Student: One target aspartate sits on a strand right against the binder's CDR2 loop. What are these proteins?

Tutor: The target is a DUF1573 domain-containing protein from Flavobacteriales, and the binder is a nanobody. All structures and changes in binding discussed here are computed, with no measurement to confirm them.

Student: Here is the target sequence: MKYLFIALVALLVTSCGDDAAQAEVGDRTTMEVKRVYNAGTVVKGENIRAEFKVKNTGDKPLVIADVKPSCSCTVGDFPKEPIAPGEIGVIIANVDTDKVNGSRVDKKVTVLANTTPRTLTLKIKGTIVSK

And here is the starting nanobody, our first parent sequence: QVQLQESGGGLVQSGGSLRLSCAASRNISSINRMGWYRQAPGNQRELVASITGSGNINYVDSVKGRFTISRDIAENTVYLQMNSLNPEDTAVYYCKGLQLTEEPLLIYWGKGTQVTVSS

Here is the predicted structure of the unmutated complex.
Amino acid sequence: MKYLFIALVALLVTSCGDDAAQAEVGDRTTMEVKRVYNAGTVVKGENIRAEFKVKNTGDKPLVIADVKPSCSCTVGDFPKEPIAPGEIGVIIANVDTDKVNGSRVDKKVTVLANTTPRTLTLKIKGTIVSK
Amino acid sequence: QVQLQESGGGLVQSGGSLRLSCAASRNISSINRMGWYRQAPGNQRELVASITGSGNINYVDSVKGRFTISRDIAENTVYLQMNSLNPEDTAVYYCKGLQLTEEPLLIYWGKGTQVTVSS
């Protein structure tokens, strides 16, 4: 009686998958985004706030794992939760034009997602003028 | 496969501090995003803080200024420093890792660590 009860408890503990397989496998999907943000003409020292609207065009959740900016560019925000099929998420990137050499903005943002290919390059373009 | 193990939970008085640790079984430099989630009884699991491979950090509004997420690549560990704790922070805290491989997206969860904040 006691040993049978203990064995059942031990089996229940070992059959709980929390220890062995915490990994969830996600499927791939597709995304659509206008890949170039044109900031136009900006005054030196002003911030460029680029919005990239990312639509999940597939039938599986879209997961953005990371967004990596180039030099002098920062990521302001990106969706942390999966984007449902047909839904739109927004990636925000910022360029401090005081830190751009010369008068041309040409910055890259690399998006890592569950798509094929896994990386997508976004660009921020513009022209800097003095006051 | 990556295994995540939380530690550092416990019972603390209101206003106190705790430091949670999430030790990974493999090099965390290959994990694209790591974070802390929490779940109070009867509630859904909610994001608390996240940090990405590129250094992007995010906090839920209710913990901004009180909690700090960080990571130590050499120690394969992600930390959550929790200051100015209040009873509403009482929950099981879970570590999450998100790894984008060539084929599958892999999501790792720890088993959780209990944090209890007394009045």

How do they meet?

Tutor: Numbering runs sequentially along each chain, without an antibody scheme. The aspartate is target D66. Binder CDR1 lies by target A65 and K80, while CDR3 reaches L112, N114 and R118 and runs along the strand carrying E24 and G26.

Student: What happens with L98->G + T101->D, both in CDR3?

Tutor: The pair is predicted to be severely damaging. In the parent sequence, binder L98 rests on target V63 and A65, and the backbone of binder T101 hydrogen-bonds to target R28 and R118. The variant has no reliable docked arrangement. Glycine removes a hydrophobic side chain and aspartate adds charge, but their effects cannot be separated.

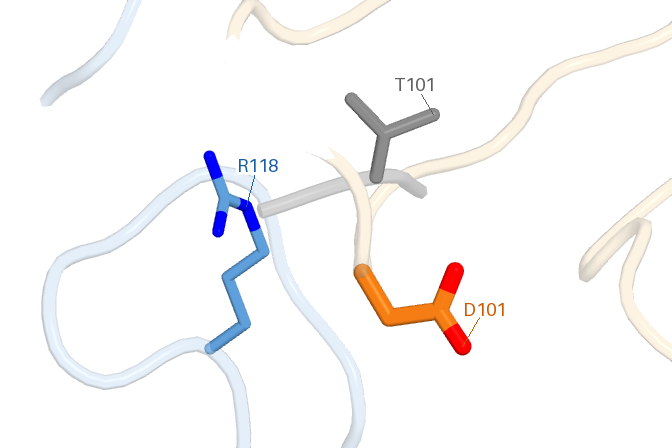
T101->D near target R118, with the old side chain gray, the new one orange and target residues blue. Each close-up shows one of several predicted models, with close polar atoms joined by dashes; the discussion ignores those that don't recur across predictions.

Student: And L100->T, in the same loop?

Tutor: That is computed to be unfavorable. The leucine covers target A65, L112, A113 and N114, and its backbone bonds to R118. Threonine keeps only the two alanines, and binder E102 loses its links to target R28 and R118. A shorter, more polar side chain probably covers this patch too poorly.

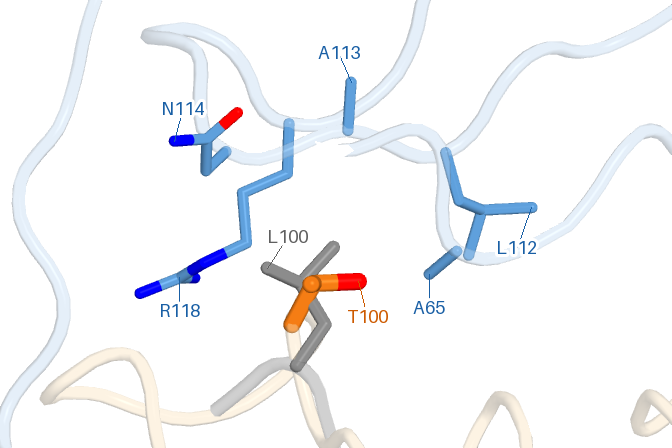
L100->T beside target A65, L112, A113, N114 and R118.

Student: What about Y108->Q, at the end of CDR3?

Tutor: It is predicted to be tolerated, with no real gain. Glutamine lies against target A23 as tyrosine does, so this contact apparently needs no aromatic ring. The parent sequence stays.

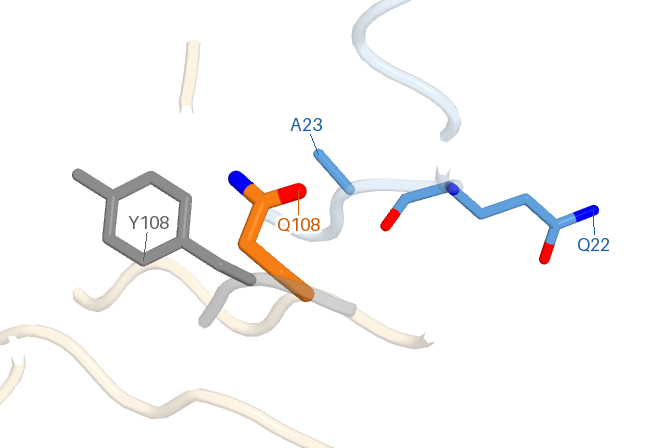
Y108->Q next to target Q22 and A23.

Student: How does L100->P fare?

Tutor: Proline is computed to be highly unfavorable. The leucine's contacts around target L112 and R118 give way to a complex that cannot be modelled with confidence. Proline has little reach, restricts the backbone and lacks an amide hydrogen, any of which could disrupt this part of CDR3.

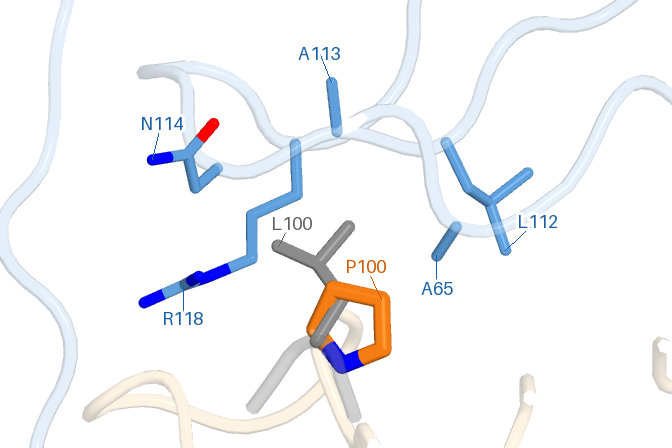
L100->P with target A65, L112, A113, N114 and R118.

Student: And R33->P, in CDR1?

Tutor: This substitution is predicted to be damaging. The arginine hydrogen-bonds to the backbone of target I64 and K80 and leans on K80, whereas proline only meets A65. Binder N32 shifts from target A65 to D66, and binder T52 leaves target F78. The likely cost is losing a long hydrogen-bond donor that spans two target segments.

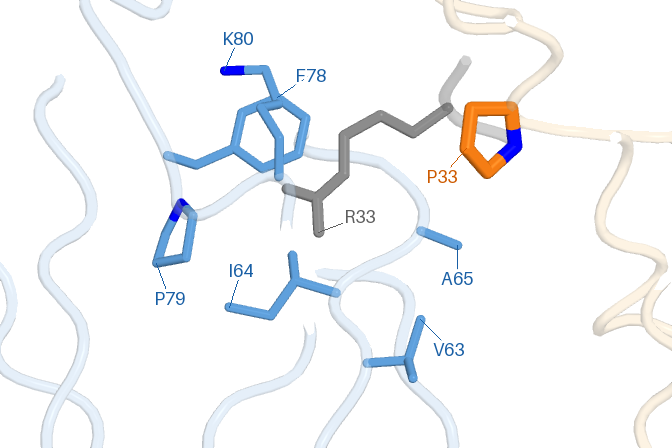
R33->P among target V63, I64, A65, F78 and K80.

Student: What does G53->N do in CDR2?

Tutor: It is computed to be neutral. The glycine backbone bonds to target D66, while asparagine only grazes that residue. This bond seems dispensable, perhaps because binder T52 and S54 also hold D66.

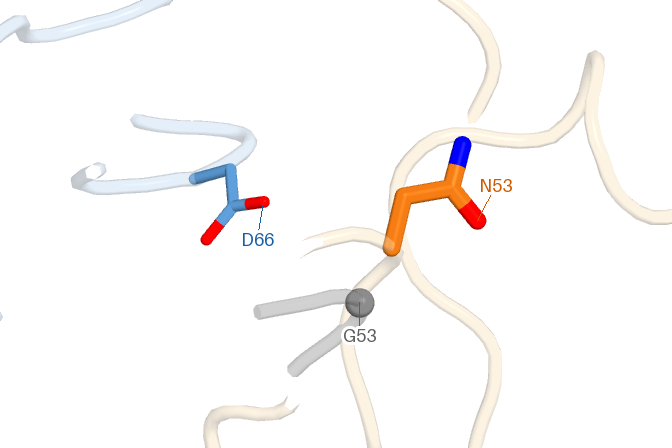
G53->N beside target D66.

Student: What about E102->D, in CDR3?

Tutor: The shorter acid is predicted to be tolerated. Like glutamate, it forms a salt bridge with target R118 and a backbone hydrogen bond to R28, so either length appears to serve. The parent sequence is still the starting nanobody.

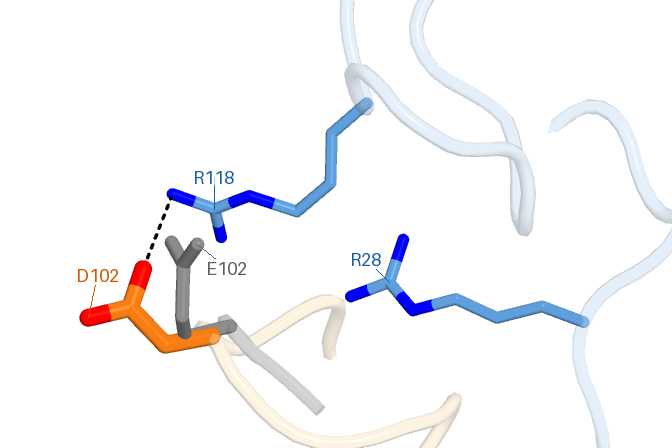
E102->D with target R28 and R118.

Student: How about T52->S + P104->G, in CDR2 and CDR3?

Tutor: Together they are predicted to be advantageous, and this variant becomes the parent sequence. Serine keeps threonine's hydrogen bond to target D66 but gives up F78. Glycine drops proline's contact with target V25 and only skims G26 and R28.

Binder L106 takes over target V25, binder R33 gains a bond to the A65 backbone, and binder N56 gains one to K80, although binder L98 and L105 lose some packing. A more flexible CDR3 may settle better, but this variant cannot apportion the credit.

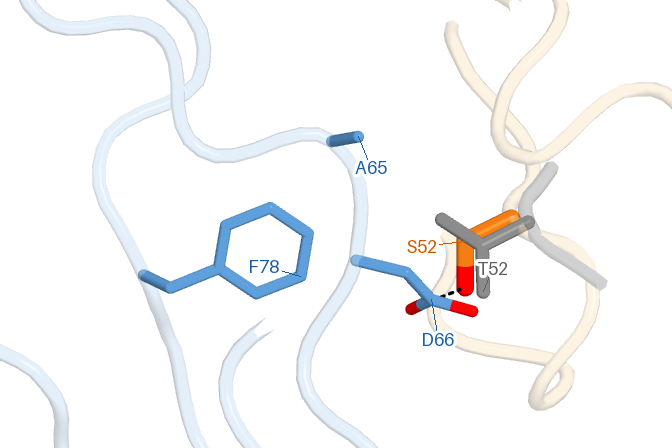
T52->S near target A65, D66 and F78.

Student: What comes of G53->A + L106->R?

Tutor: The computed effect is neutral, so neither is kept. Alanine gives up the backbone bond to target D66, as asparagine did. Arginine leaves leucine's place on target V25 and only brushes E24, forming no salt bridge despite the opposite charge. Binder L98 regains target V63.

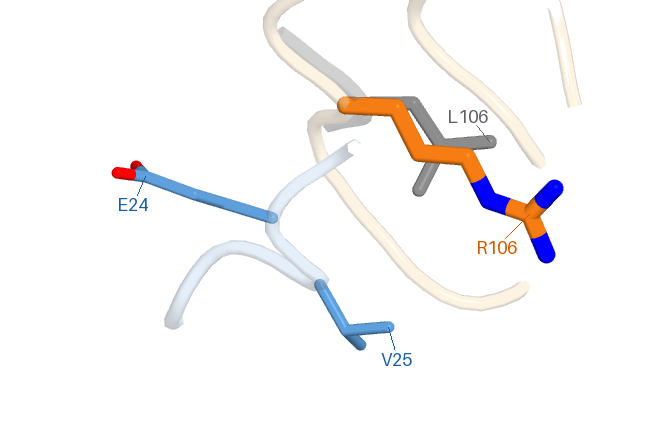
L106->R alongside target E24 and V25.

Student: And N58->Y + L100->I?

Tutor: This pair is computed to be favorable, and both enter the parent sequence. In CDR2, tyrosine replaces asparagine against target K80, plausibly offering a broader surface to the lysine's hydrocarbon stem. Isoleucine keeps leucine's current contacts with target L112, A113, N114 and R118, and adds A65.

Binder N32 moves from target A65 to L112, binder L105 regains G26, and binder N56 loses its K80 bond. Either substitution could supply the gain, but isoleucine has the hydrophobic bulk that threonine and proline lack.

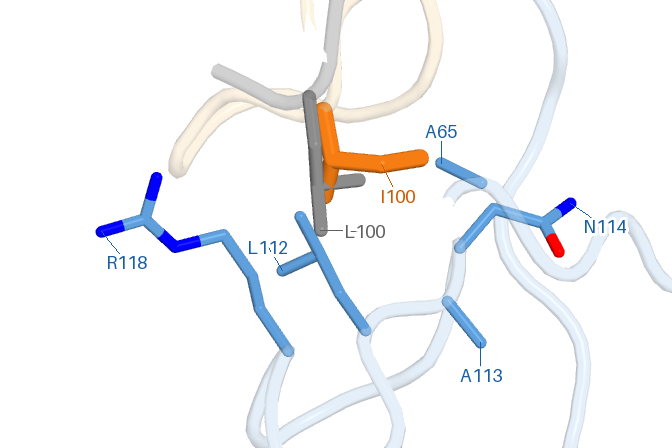
L100->I against target A65, L112, A113, N114 and R118.

Student: What about Y58->F + T101->N?

Tutor: They are predicted to be tolerated, leaving the parent sequence as it is. Phenylalanine still lies on target K80, suggesting that the tyrosine hydroxyl adds little. Binder position 101 is by now only marginally in contact with target R28 and R118, whether threonine or asparagine.

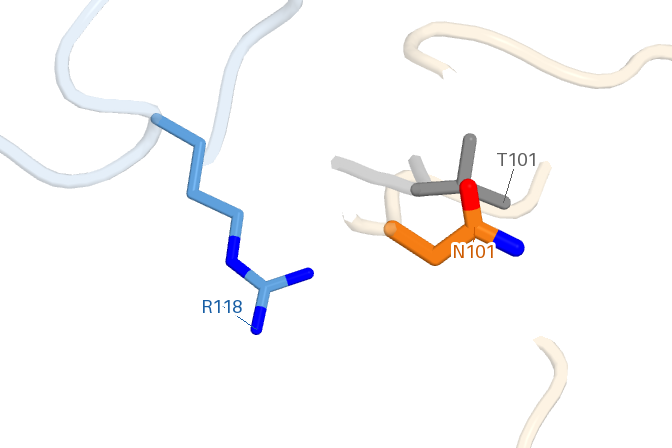
T101->N near target R118.

Student: How does S54->Y go, in CDR2?

Tutor: It is computed to be neutral and is not retained. Tyrosine loses serine's side-chain bonds to target D66 and the V67 backbone, but keeps the backbone bond to D66 and packs against D66 and K68. Binder N56 picks up bonds to both D66 and V67, which may compensate.

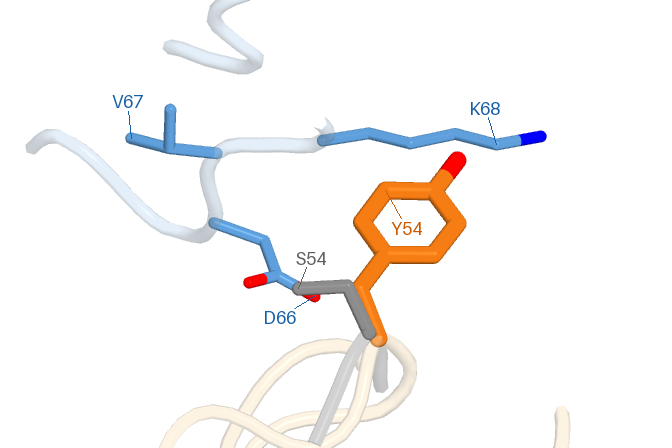
S54->Y beside target D66, V67 and K68.

Student: And S52->T + L106->V?

Tutor: This combination is predicted to be tolerated, without displacing the parent sequence. Threonine keeps the bond to target D66 and touches F78 again, while binder R33 loses A65 and F78. Valine leaves target V25 and scarcely reaches A23 and E24, and binder W109 gains backbone pairing with Q22. Restoring threonine costs nothing evident here, hinting that P104->G drove the earlier gain, though the valine complicates that inference.

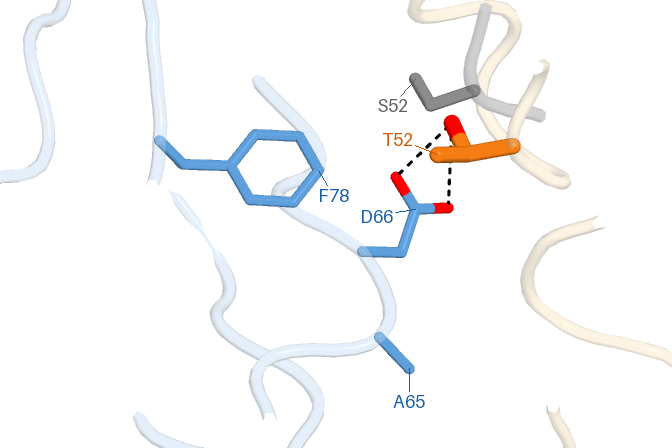
S52->T with target A65, D66 and F78.

Student: What happens with S52->D + L98->S?

Tutor: The variant is computed to be strongly unfavorable. Aspartate replaces a hydrogen bond to target D66 with a nearby like charge. Binder L98 only grazes target V63 in this parent sequence, and serine holds no lasting contact. Binder R33 also loses target A65 and F78. Repulsion is a plausible cause, but both variants that shrink L98 fare very badly, so the leucine may matter too, perhaps by supporting CDR3.

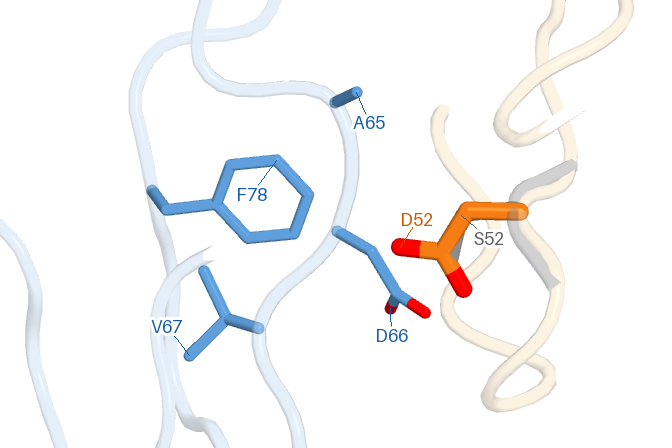
S52->D near target A65, D66, V67 and F78, with the old binder laid onto the new pose.

Student: What about L105->F, in CDR3?

Tutor: Phenylalanine is predicted to be advantageous and joins the parent sequence. It keeps leucine's backbone pairing with target G26 and its packing on G26 and V63, and also reaches N114. The larger ring probably fills the space between these segments better. Binder E103 gains backbone pairing with target R28, L98 meets A65 and I107 packs on E24, although binder I100 loses its bond to R118.

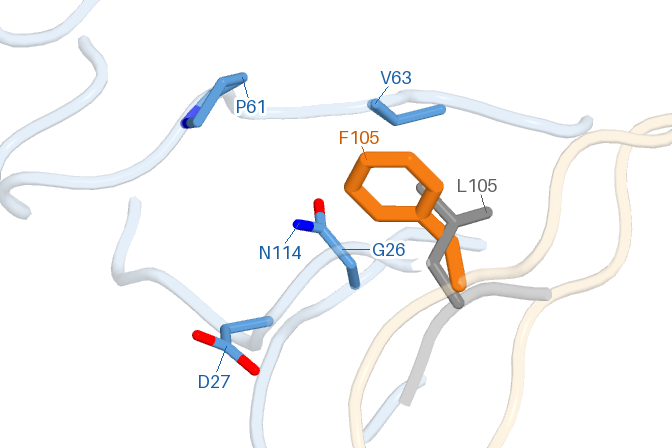
L105->F among target G26, D27, P61, V63 and N114.

Student: And S52->H + G104->H?

Tutor: The two histidines are predicted to be damaging, so neither is kept. Binder H52 trades serine's bond to target D66 for one to the A65 backbone, and packs on D66 and F78. Binder H104 makes a backbone bond to target R28, which glycine only skims. Other bonds appear too, but binder R33 loses its bonds to target I64 and A65 and its contact with F78. Histidine at 52 may crowd that arginine, though the change at 104 could also contribute.

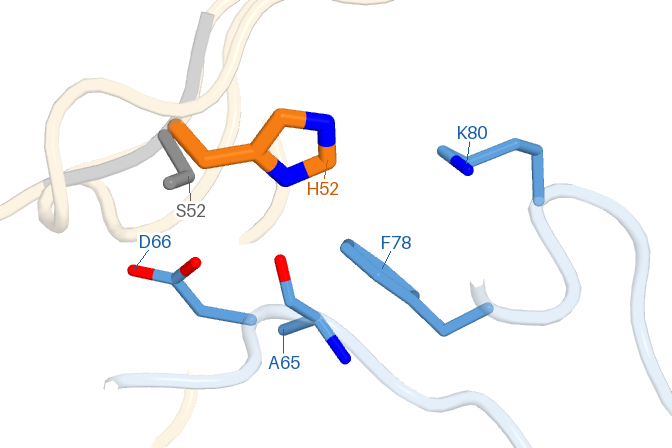
S52->H beside target A65, D66, F78 and K80.

Student: Which design comes out best overall?

Tutor: The one carrying T52->S + N58->Y + L100->I + P104->G + L105->F. It is predicted to bind far better than the start, with a confidently modelled interface. Its sequence is: QVQLQESGGGLVQSGGSLRLSCAASRNISSINRMGWYRQAPGNQRELVASISGSGNIYYVDSVKGRFTISRDIAENTVYLQMNSLNPEDTAVYYCKGLQITEEGFLIYWGKGTQVTVSS

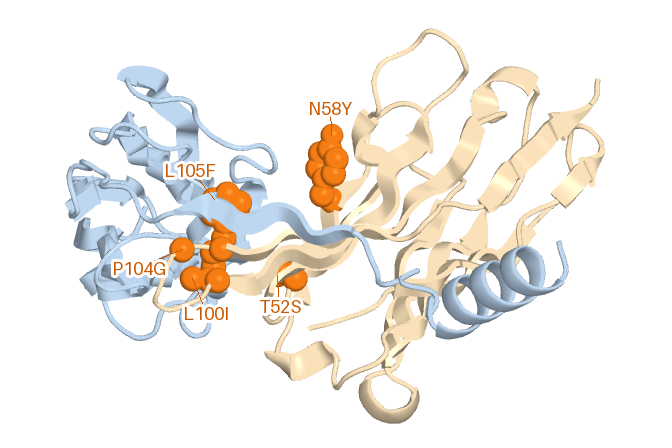
The whole final complex, with the target pale blue, the binder pale orange and the side chains that differ from the start as orange spheres.

Student: So what does this target want from a binder?

Tutor: The predictions favor hydrophobic coverage around target V63, A65, L112 and N114: isoleucine or leucine at binder 100, phenylalanine at 105, and probably leucine at 98. They favor CDR3 backbone pairing with target E24, G26 and R28, possibly helped by glycine at binder 104. They also favor arginine at binder 33 to bond to the target backbone, a small hydroxyl side chain at 52 for target D66, and perhaps an aromatic ring at 58 against target K80.

Binder positions 53, 54, 106 and 108 appear more forgiving, and either acid serves at 102. The predictions argue against proline at 33 or 100 and threonine at 100. With less certainty, because these substitutions come in pairs, they also argue against shrinking L98 or placing aspartate or histidine at binder 52, beside target D66.